Student: The target is the flagellar protein FliJ from Listeria: MDLIDELNGKILQNRYQLEEMETKERAFLRSEQEVYMLLQDKDNLYYEMQETFSSGSHSPTLQNQQLELQRIQNQLMEEMDTEKYRIRKERIQLEKQEDDLLLERKLAWEKVENK
The starting antibody Fv, numbered sequentially along each chain, is: VH: QVQLVQSGAEVKKPGSSVKVSCKASGGTFSSYDISWVRQAPGQGLEYLGEVSLYSGITNYNKKFKGRVTITADKSTSTAYMELSSLRSEDTAVYYCARGSYDDNDNDITLAYWGQGTMVTVSS VL: DVVMTQSPLSLPVTLGQPASISCRSSQSLVTSNGNTYLNWFQQRPGQSPRRLIYKVSNRDSGVPDRFSGSGSGTDFTLKISRVEAEDVGVYYCMQSKVEPPTFGQGTKLEIK

The predicted pose of the binder on its target:
Amino acid sequence: MDLIDELNGKILQNRYQLEEMETKERAFLRSEQEVYMLLQDKDNLYYEMQETFSSGSHSPTLQNQQLELQRIQNQLMEEMDTEKYRIRKERIQLEKQEDDLLLERKLAWEKVENK
Amino acid sequence: QVQLVQSGAEVKKPGSSVKVSCKASGGTFSSYDISWVRQAPGQGLEYLGEVSLYSGITNYNKKFKGRVTITADKSTSTAYMELSSLRSEDTAVYYCARGSYDDNDNDITLAYWGQGTMVTVSS
Amino acid sequence: DVVMTQSPLSLPVTLGQPASISCRSSQSLVTSNGNTYLNWFQQRPGQSPRRLIYKVSNRDSGVPDRFSGSGSGTDFTLKISRVEAEDVGVYYCMQSKVEPPTFGQGTKLEIK
Repeated sequence: MDLIDELNGKILQNRYQLEEMETKERAFLRSEQEVYMLLQDKDNLYYEMQETFSSGSHSPTLQNQQLELQRIQNQLMEEMDTEKYRIRKERIQLEKQEDDLLLERKLAWEKVENK
Repeated sequence: QVQLVQSGAEVKKPGSSVKVSCKASGGTFSSYDISWVRQAPGQGLEYLGEVSLYSGITNYNKKFKGRVTITADKSTSTAYMELSSLRSEDTAVYYCARGSYDDNDNDITLAYWGQGTMVTVSS
Repeated sequence: DVVMTQSPLSLPVTLGQPASISCRSSQSLVTSNGNTYLNWFQQRPGQSPRRLIYKVSNRDSGVPDRFSGSGSGTDFTLKISRVEAEDVGVYYCMQSKVEPPTFGQGTKLEIK
């Protein structure tokens, strides 16, 4: 009985951690969507600026700025993709722990019933 | 023993949608995530996205621009992939796949594969 | 996206001889916890892909020991010590460090 009570406590704690991690992952995915929308707006702005100034003295400066922003954008996207995958792995670890705890409780209960 | 059984082949017209199912059975200690990968004829493999059968959390390859919708039904252990606004280049075999756990508790993707579902898009 | 480049794309081999397939990633596949997320898959003609190796060098259950994986960082190799007739098919490397997971173009292994 003490073992089963202990396992029930661990299962409950693991489920709270899962809920916290699911909230974190959903929030990250919302933030990612917002970033992609901002990057699309940036691309549209630079396209409009290039159309407006294509024959003026500012066009080479705009092209250099876009190249630098594209480098920074690519780095940001790679870091976000890496962090997203890390968050997913943490969730999957907690899901595995629930399975392990549920099996342990099932085996403990079977031993009690066989007594 | 992990088993993934997919729905049957589909023939679709351009502009329509297709929904492929993937029923998971066996393997209590397999990852809850079901991934979708496609393979155009004579081509390589392309990841579409995934869903957790536990939480319902999804993750998509950005290249599909919101055309793919992946869902899960925990009560039937079934994942679904819906691809909308179909084009001829979407003609492919669509696979679902499931991860396994390893000794280091790292998520290991695409360990177990379904039989594949041929989707043909033609006018 | 991380670009995975395989070579060769076509690999004719004589039965019983070794074969080697190279895979290169556009960025390091090592994470902060020291794991390297490079995987190898085999697709026999008319079949679904089958995972052979995960995390560079770990063979899946049921994979013959003539298959081995090695490499580090961005450069990886799948070796078959003695090619058998059942090894015919297409071999893919895949990175699973960075979203989305991405595959190499494939290497078609044929018996000549």

Tutor: The structures and the effects on binding are all computed, and none has been tested experimentally.

Student: With H: and L: marking the antibody's heavy and light chains, and target residues unprefixed, what does H:D33Y do?

Tutor: It is predicted to impair binding, so the start remains the working design. H:D33 forms salt bridges with R88 and R91 and rests against I92. Tyrosine cannot supply that negative charge, a likely cause, although the variant has no reliable modeled pose.

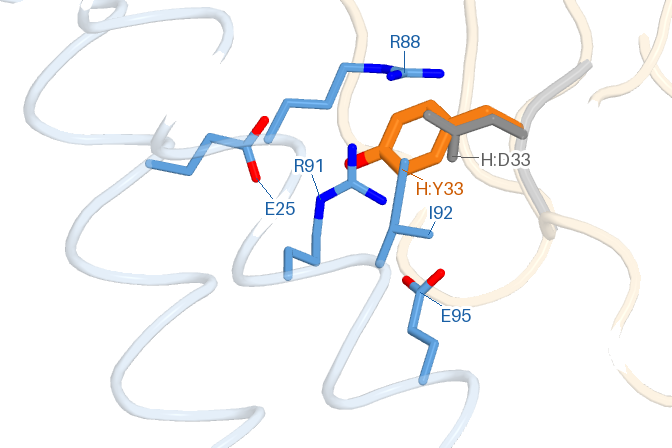
H:D33Y overlaid on the earlier pose, with the old side chain gray, the new one orange, and target residues R88, R91 and I92 blue. Each close-up shows one of several predicted models, with close polar atoms joined by dashes; a bond that most other predictions lack is treated as absent in the text.

Student: What about L:V98Q, in CDR-L3?

Tutor: This is predicted to be advantageous and becomes the working design. Glutamine keeps valine's contact with D81 and adds a hydrogen bond to E78, suggesting that an amide suits this acidic patch. Elsewhere, H:K65 gains a hydrogen bond to Q33, while H:D107 loses its salt bridge with R88.

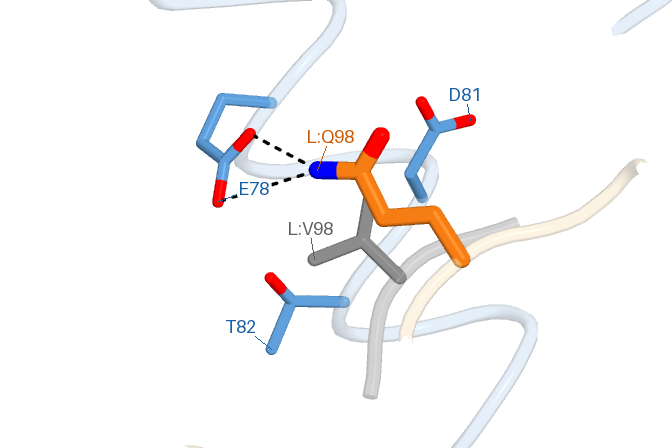
L:V98Q beside target residues E78, D81 and T82.

Student: How does H:Y32N fare in CDR-H1?

Tutor: It is predicted to be severely damaging and is set aside. The tyrosine lies against E95 and D99 and hydrogen-bonds to D99. The variant cannot be placed with confidence, but asparagine is probably too short to do both jobs.

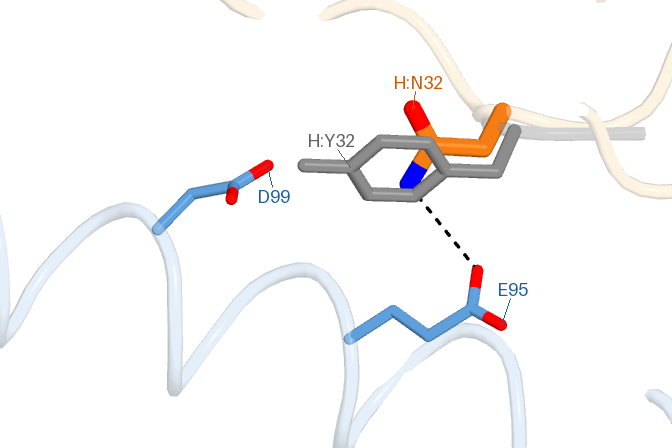
H:Y32N with target residues E95 and D99.

Student: And H:Y32F together with H:N104Y?

Tutor: The pair is predicted to impair binding greatly, and its pose is uncertain. Phenylalanine keeps the ring but lacks the hydroxyl for bonding to D99. That may matter, but new bulk at H:N104, which had no stable target contact, could also be responsible.

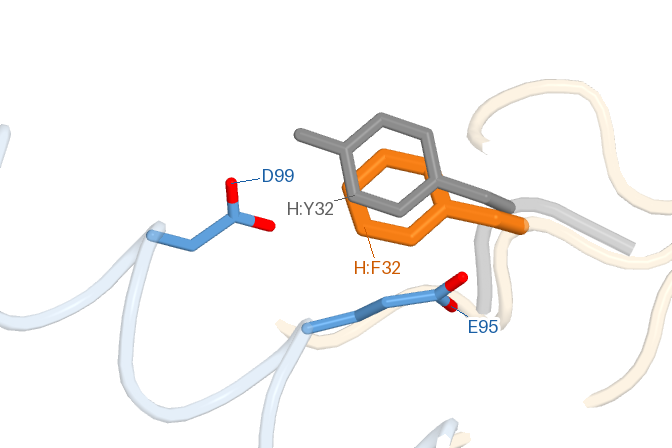
H:Y32F with target residues E95 and D99.

Student: What happens with H:S52G in CDR-H2?

Tutor: The prediction is that it strongly impairs binding. Glycine removes the hydroxyl that hydrogen-bonds to E95 and may loosen the loop. Without a dependable pose, both explanations remain inferences.

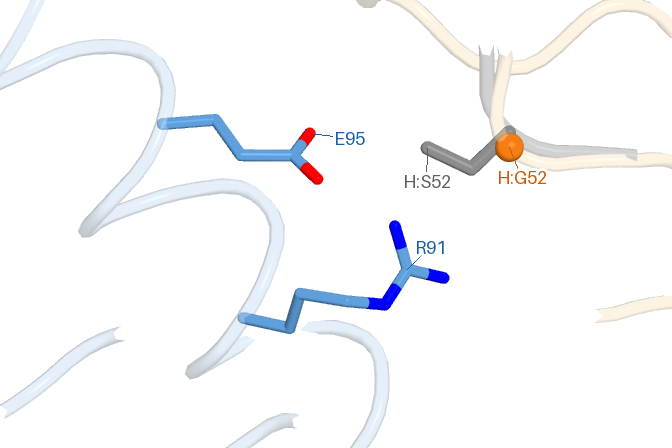
H:S52G overlaid on the earlier pose, near target residues R91 and E95.

Student: Further along that loop, what about H:I57E?

Tutor: This candidate is predicted to be very damaging. Isoleucine nestles against E22, E25 and R26, presumably using the nonpolar stretches of their side chains. No trustworthy pose emerges for glutamate, which would replace that hydrophobic surface with a negative charge near two acidic residues.

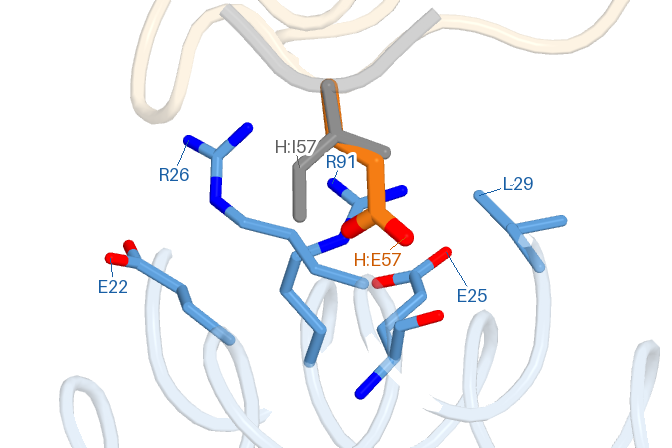
H:I57E overlaid on the earlier pose, near target residues E22, E25 and R26.

Student: Suppose H:S31R is combined with H:Y101E.

Tutor: Together they are predicted to impair binding, and neither is kept. H:R31 leans on I92, which the serine only grazed. However, H:Y101 in CDR-H3 lay against both I92 and K96, whereas glutamate scarcely reaches K96. The H:K65 bond to Q33 also goes. Losing the ring may outweigh the arginine's gain, though their effects are not separated.

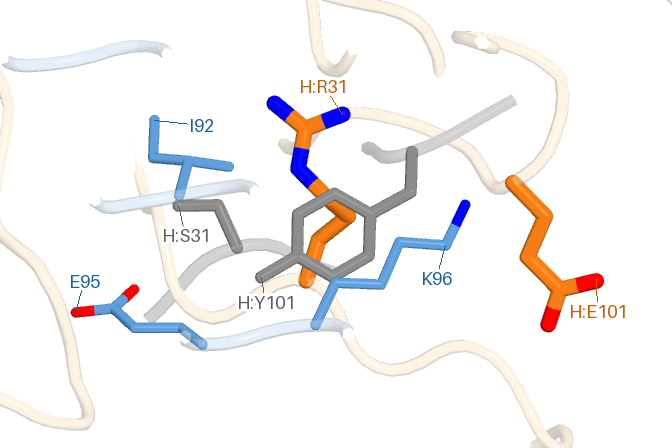
H:Y101E and H:S31R with target residues I92, E95 and K96.

Student: How about H:F29L with H:D107E?

Tutor: This candidate is predicted to improve binding, and both substitutions enter the working design. H:D107 had no persistent contact, but the longer glutamate reaches K89, making a salt bridge and a backbone hydrogen bond, and touches I92. H:D105 also gains a salt bridge with K96, though it sits near the like-charged D100. The L:Y37 bond to K89 and the H:N106 contact with Q93 are lost. Neither H:F29 nor H:L29 steadily engages the target here, so glutamate is the more visible explanation, but the credit belongs to the pair.

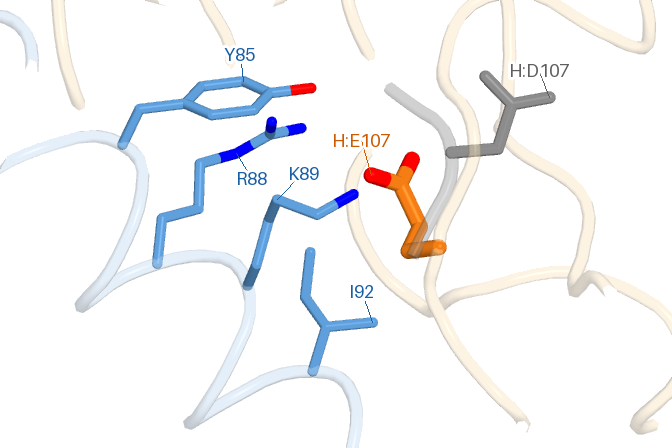
H:D107E among target residues Y85, R88, K89 and I92.

Student: What does the charge reversal H:E50R do?

Tutor: It is predicted to be highly damaging. H:E50 sits against R88 and forms a salt bridge with it. Arginine would put two positive charges together, a plausible reason, although the variant's placement is unresolved.

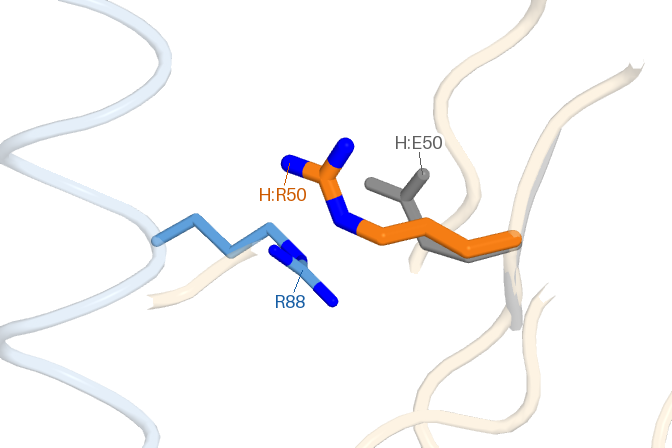
H:E50R overlaid on the earlier pose, beside target residue R88.

Student: How does H:D33Y behave in the current working design?

Tutor: Here it is predicted to impair binding severely, again without a reliable pose. The aspartate still bridges R88 and R91, so both backgrounds point to a need for a compact acidic residue.

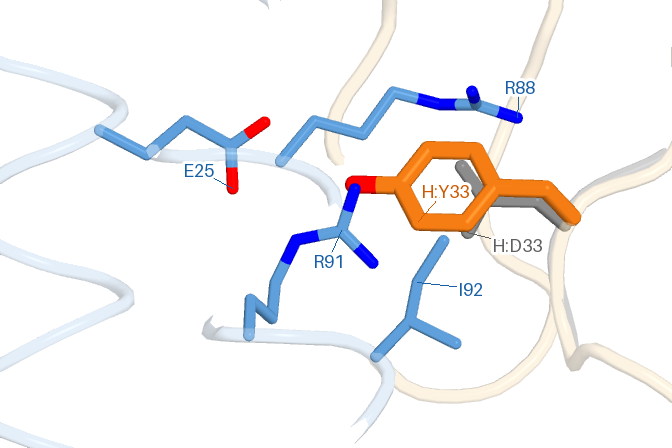
H:D33Y overlaid on the earlier pose, near target residues R88, R91 and I92.

Student: And H:Y54R, in CDR-H2?

Tutor: Arginine is predicted to be advantageous and joins the working design. Tyrosine contacted L18, E95 and E98, with a hydrogen bond to E98. Arginine gives up L18, stays against E95 and forms salt bridges with E98 and D99, so matching this acidic cluster probably explains the gain. Elsewhere, H:Y47 gains a hydrogen bond to R88, H:N59 meets L29 and L:D1 makes a backbone hydrogen bond with E78, while losses include the H:S55 contact with E22.

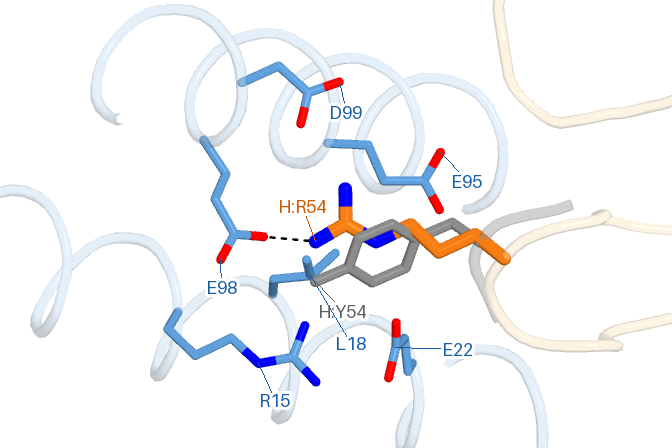
H:Y54R with target residues L18, E95, E98 and D99.

Student: What comes of H:S55Y plus L:S32N?

Tutor: That combination is predicted to be very damaging. H:S55 makes a backbone hydrogen bond with R26, while L:S32 only brushes R86. A bulky tyrosine might disturb the close approach to R26, but the pose is uncertain and either substitution could be at fault.

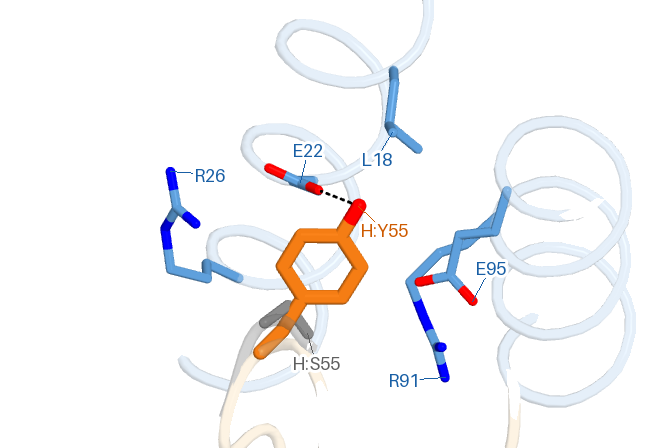
H:S55Y with target residues L18, E22 and R26.

Student: What about H:Y101K by itself?

Tutor: It is predicted to impair binding sharply. Lysine gains a salt bridge with D99 but gives up the ring's contacts with I92 and K96, and H:R54 loses its own bridge to D99. Since the earlier glutamate candidate also lost that packing, this position appears to need a broad contact surface more than either charge.

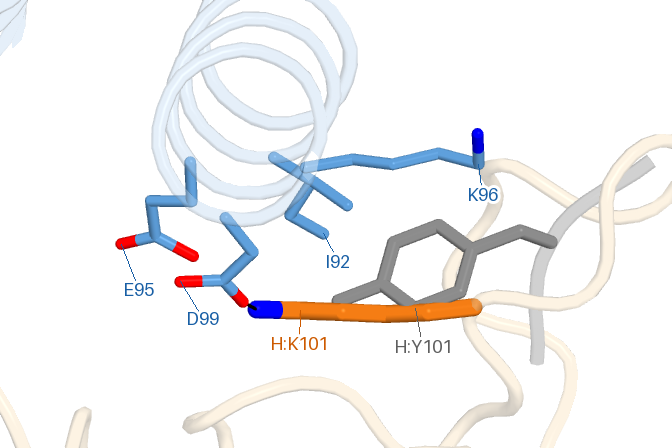
H:Y101K with target residues I92, K96 and D99.

Student: How do H:I57R and L:S96G do together?

Tutor: They are predicted to be strongly damaging. Arginine forms a salt bridge with E25 and touches L29, but leaves E22 and R26 and approaches the positive R91. Glycine loses the contact of L:S96 with Y85 and its backbone hydrogen bond with K89. The blame cannot be divided, though the result fits the idea that this mixed-charge patch favors the neutral H:I57.

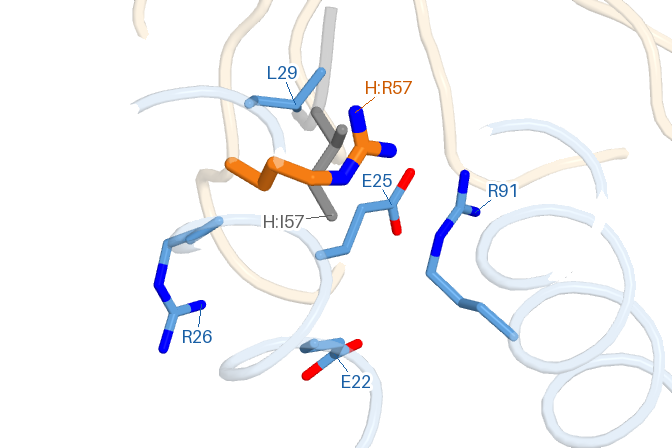
H:I57R among target residues E22, E25, R26, L29 and R91.

Student: And H:S52I with L:Q27I?

Tutor: These are predicted to impair binding greatly, leaving no dependable pose. In the working design, H:S52 only skims R91 and E95, and L:Q27 hydrogen-bonds to E78. Isoleucine might crowd the first site and cannot make the side-chain bond at the second, so either could contribute.

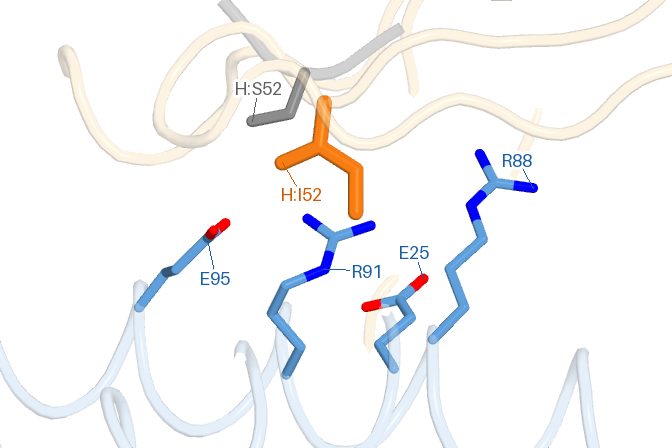
H:S52I overlaid on the earlier pose, near target residues R88, R91 and E95.

Student: What is the effect of H:E50D?

Tutor: It is predicted to be damaging, so glutamate stays. Aspartate retains the salt bridge with R88 but no longer lies against it, and the H:Y47 bond to R88 and the H:R54 bridge to D99 disappear. Length seems to matter here as well as charge.

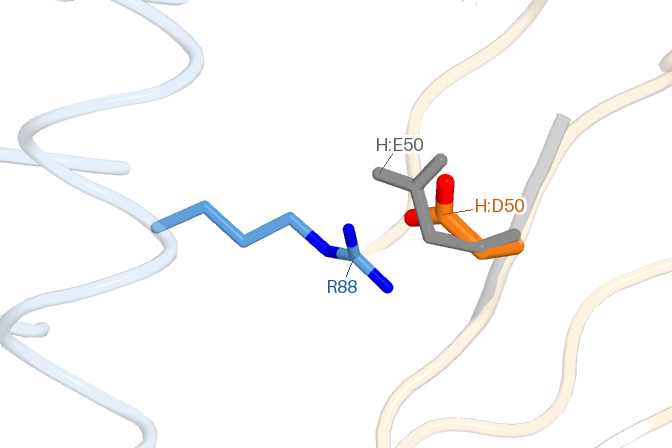
H:E50D beside target residue R88.

Student: Which design ranks highest overall?

Tutor: The one carrying L:V98Q, H:F29L, H:D107E and H:Y54R. Together they are predicted to improve binding greatly over the start, with a confidently modeled interface. Its sequence is: VH: QVQLVQSGAEVKKPGSSVKVSCKASGGTLSSYDISWVRQAPGQGLEYLGEVSLRSGITNYNKKFKGRVTITADKSTSTAYMELSSLRSEDTAVYYCARGSYDDNDNEITLAYWGQGTMVTVSS VL: DVVMTQSPLSLPVTLGQPASISCRSSQSLVTSNGNTYLNWFQQRPGQSPRRLIYKVSNRDSGVPDRFSGSGSGTDFTLKISRVEAEDVGVYYCMQSKQEPPTFGQGTKLEIK

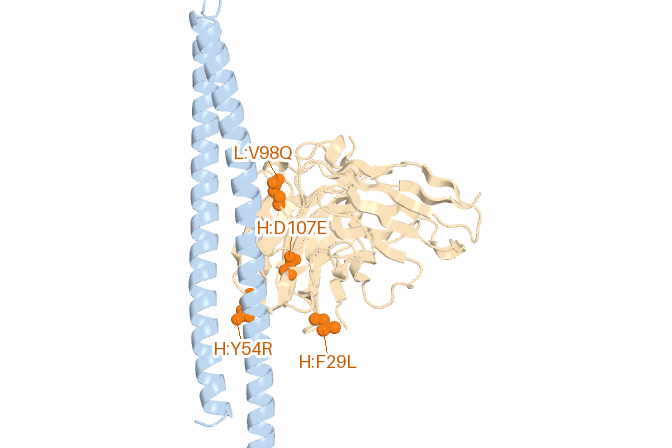
The final complex, with the target pale blue, the binder pale orange and side chains that differ from the start as orange spheres.

Student: So what does this target want from a binder?

Tutor: The predictions favor charges matched to each patch of its helices. Acidic H:D33 and H:E50 meet R88, with H:D33 also engaging R91, and H:E107 reaches K89. Basic H:R54 suits E98 and D99, while the amide of L:Q98 bonds to E78 and T82.

They also favor keeping the packing around those charges: H:Y32 against E95 and D99, H:Y101 against I92 and K96, and hydrophobic H:I57 against E22, E25 and R26. Small serines remain preferred at H:S52 and H:S55, though the evidence for the latter comes from a paired substitution. They argue against removing or shortening the acids facing R88, and against trading a well-packed side chain at H:Y101 or H:I57 for a charge, even one that gains a salt bridge.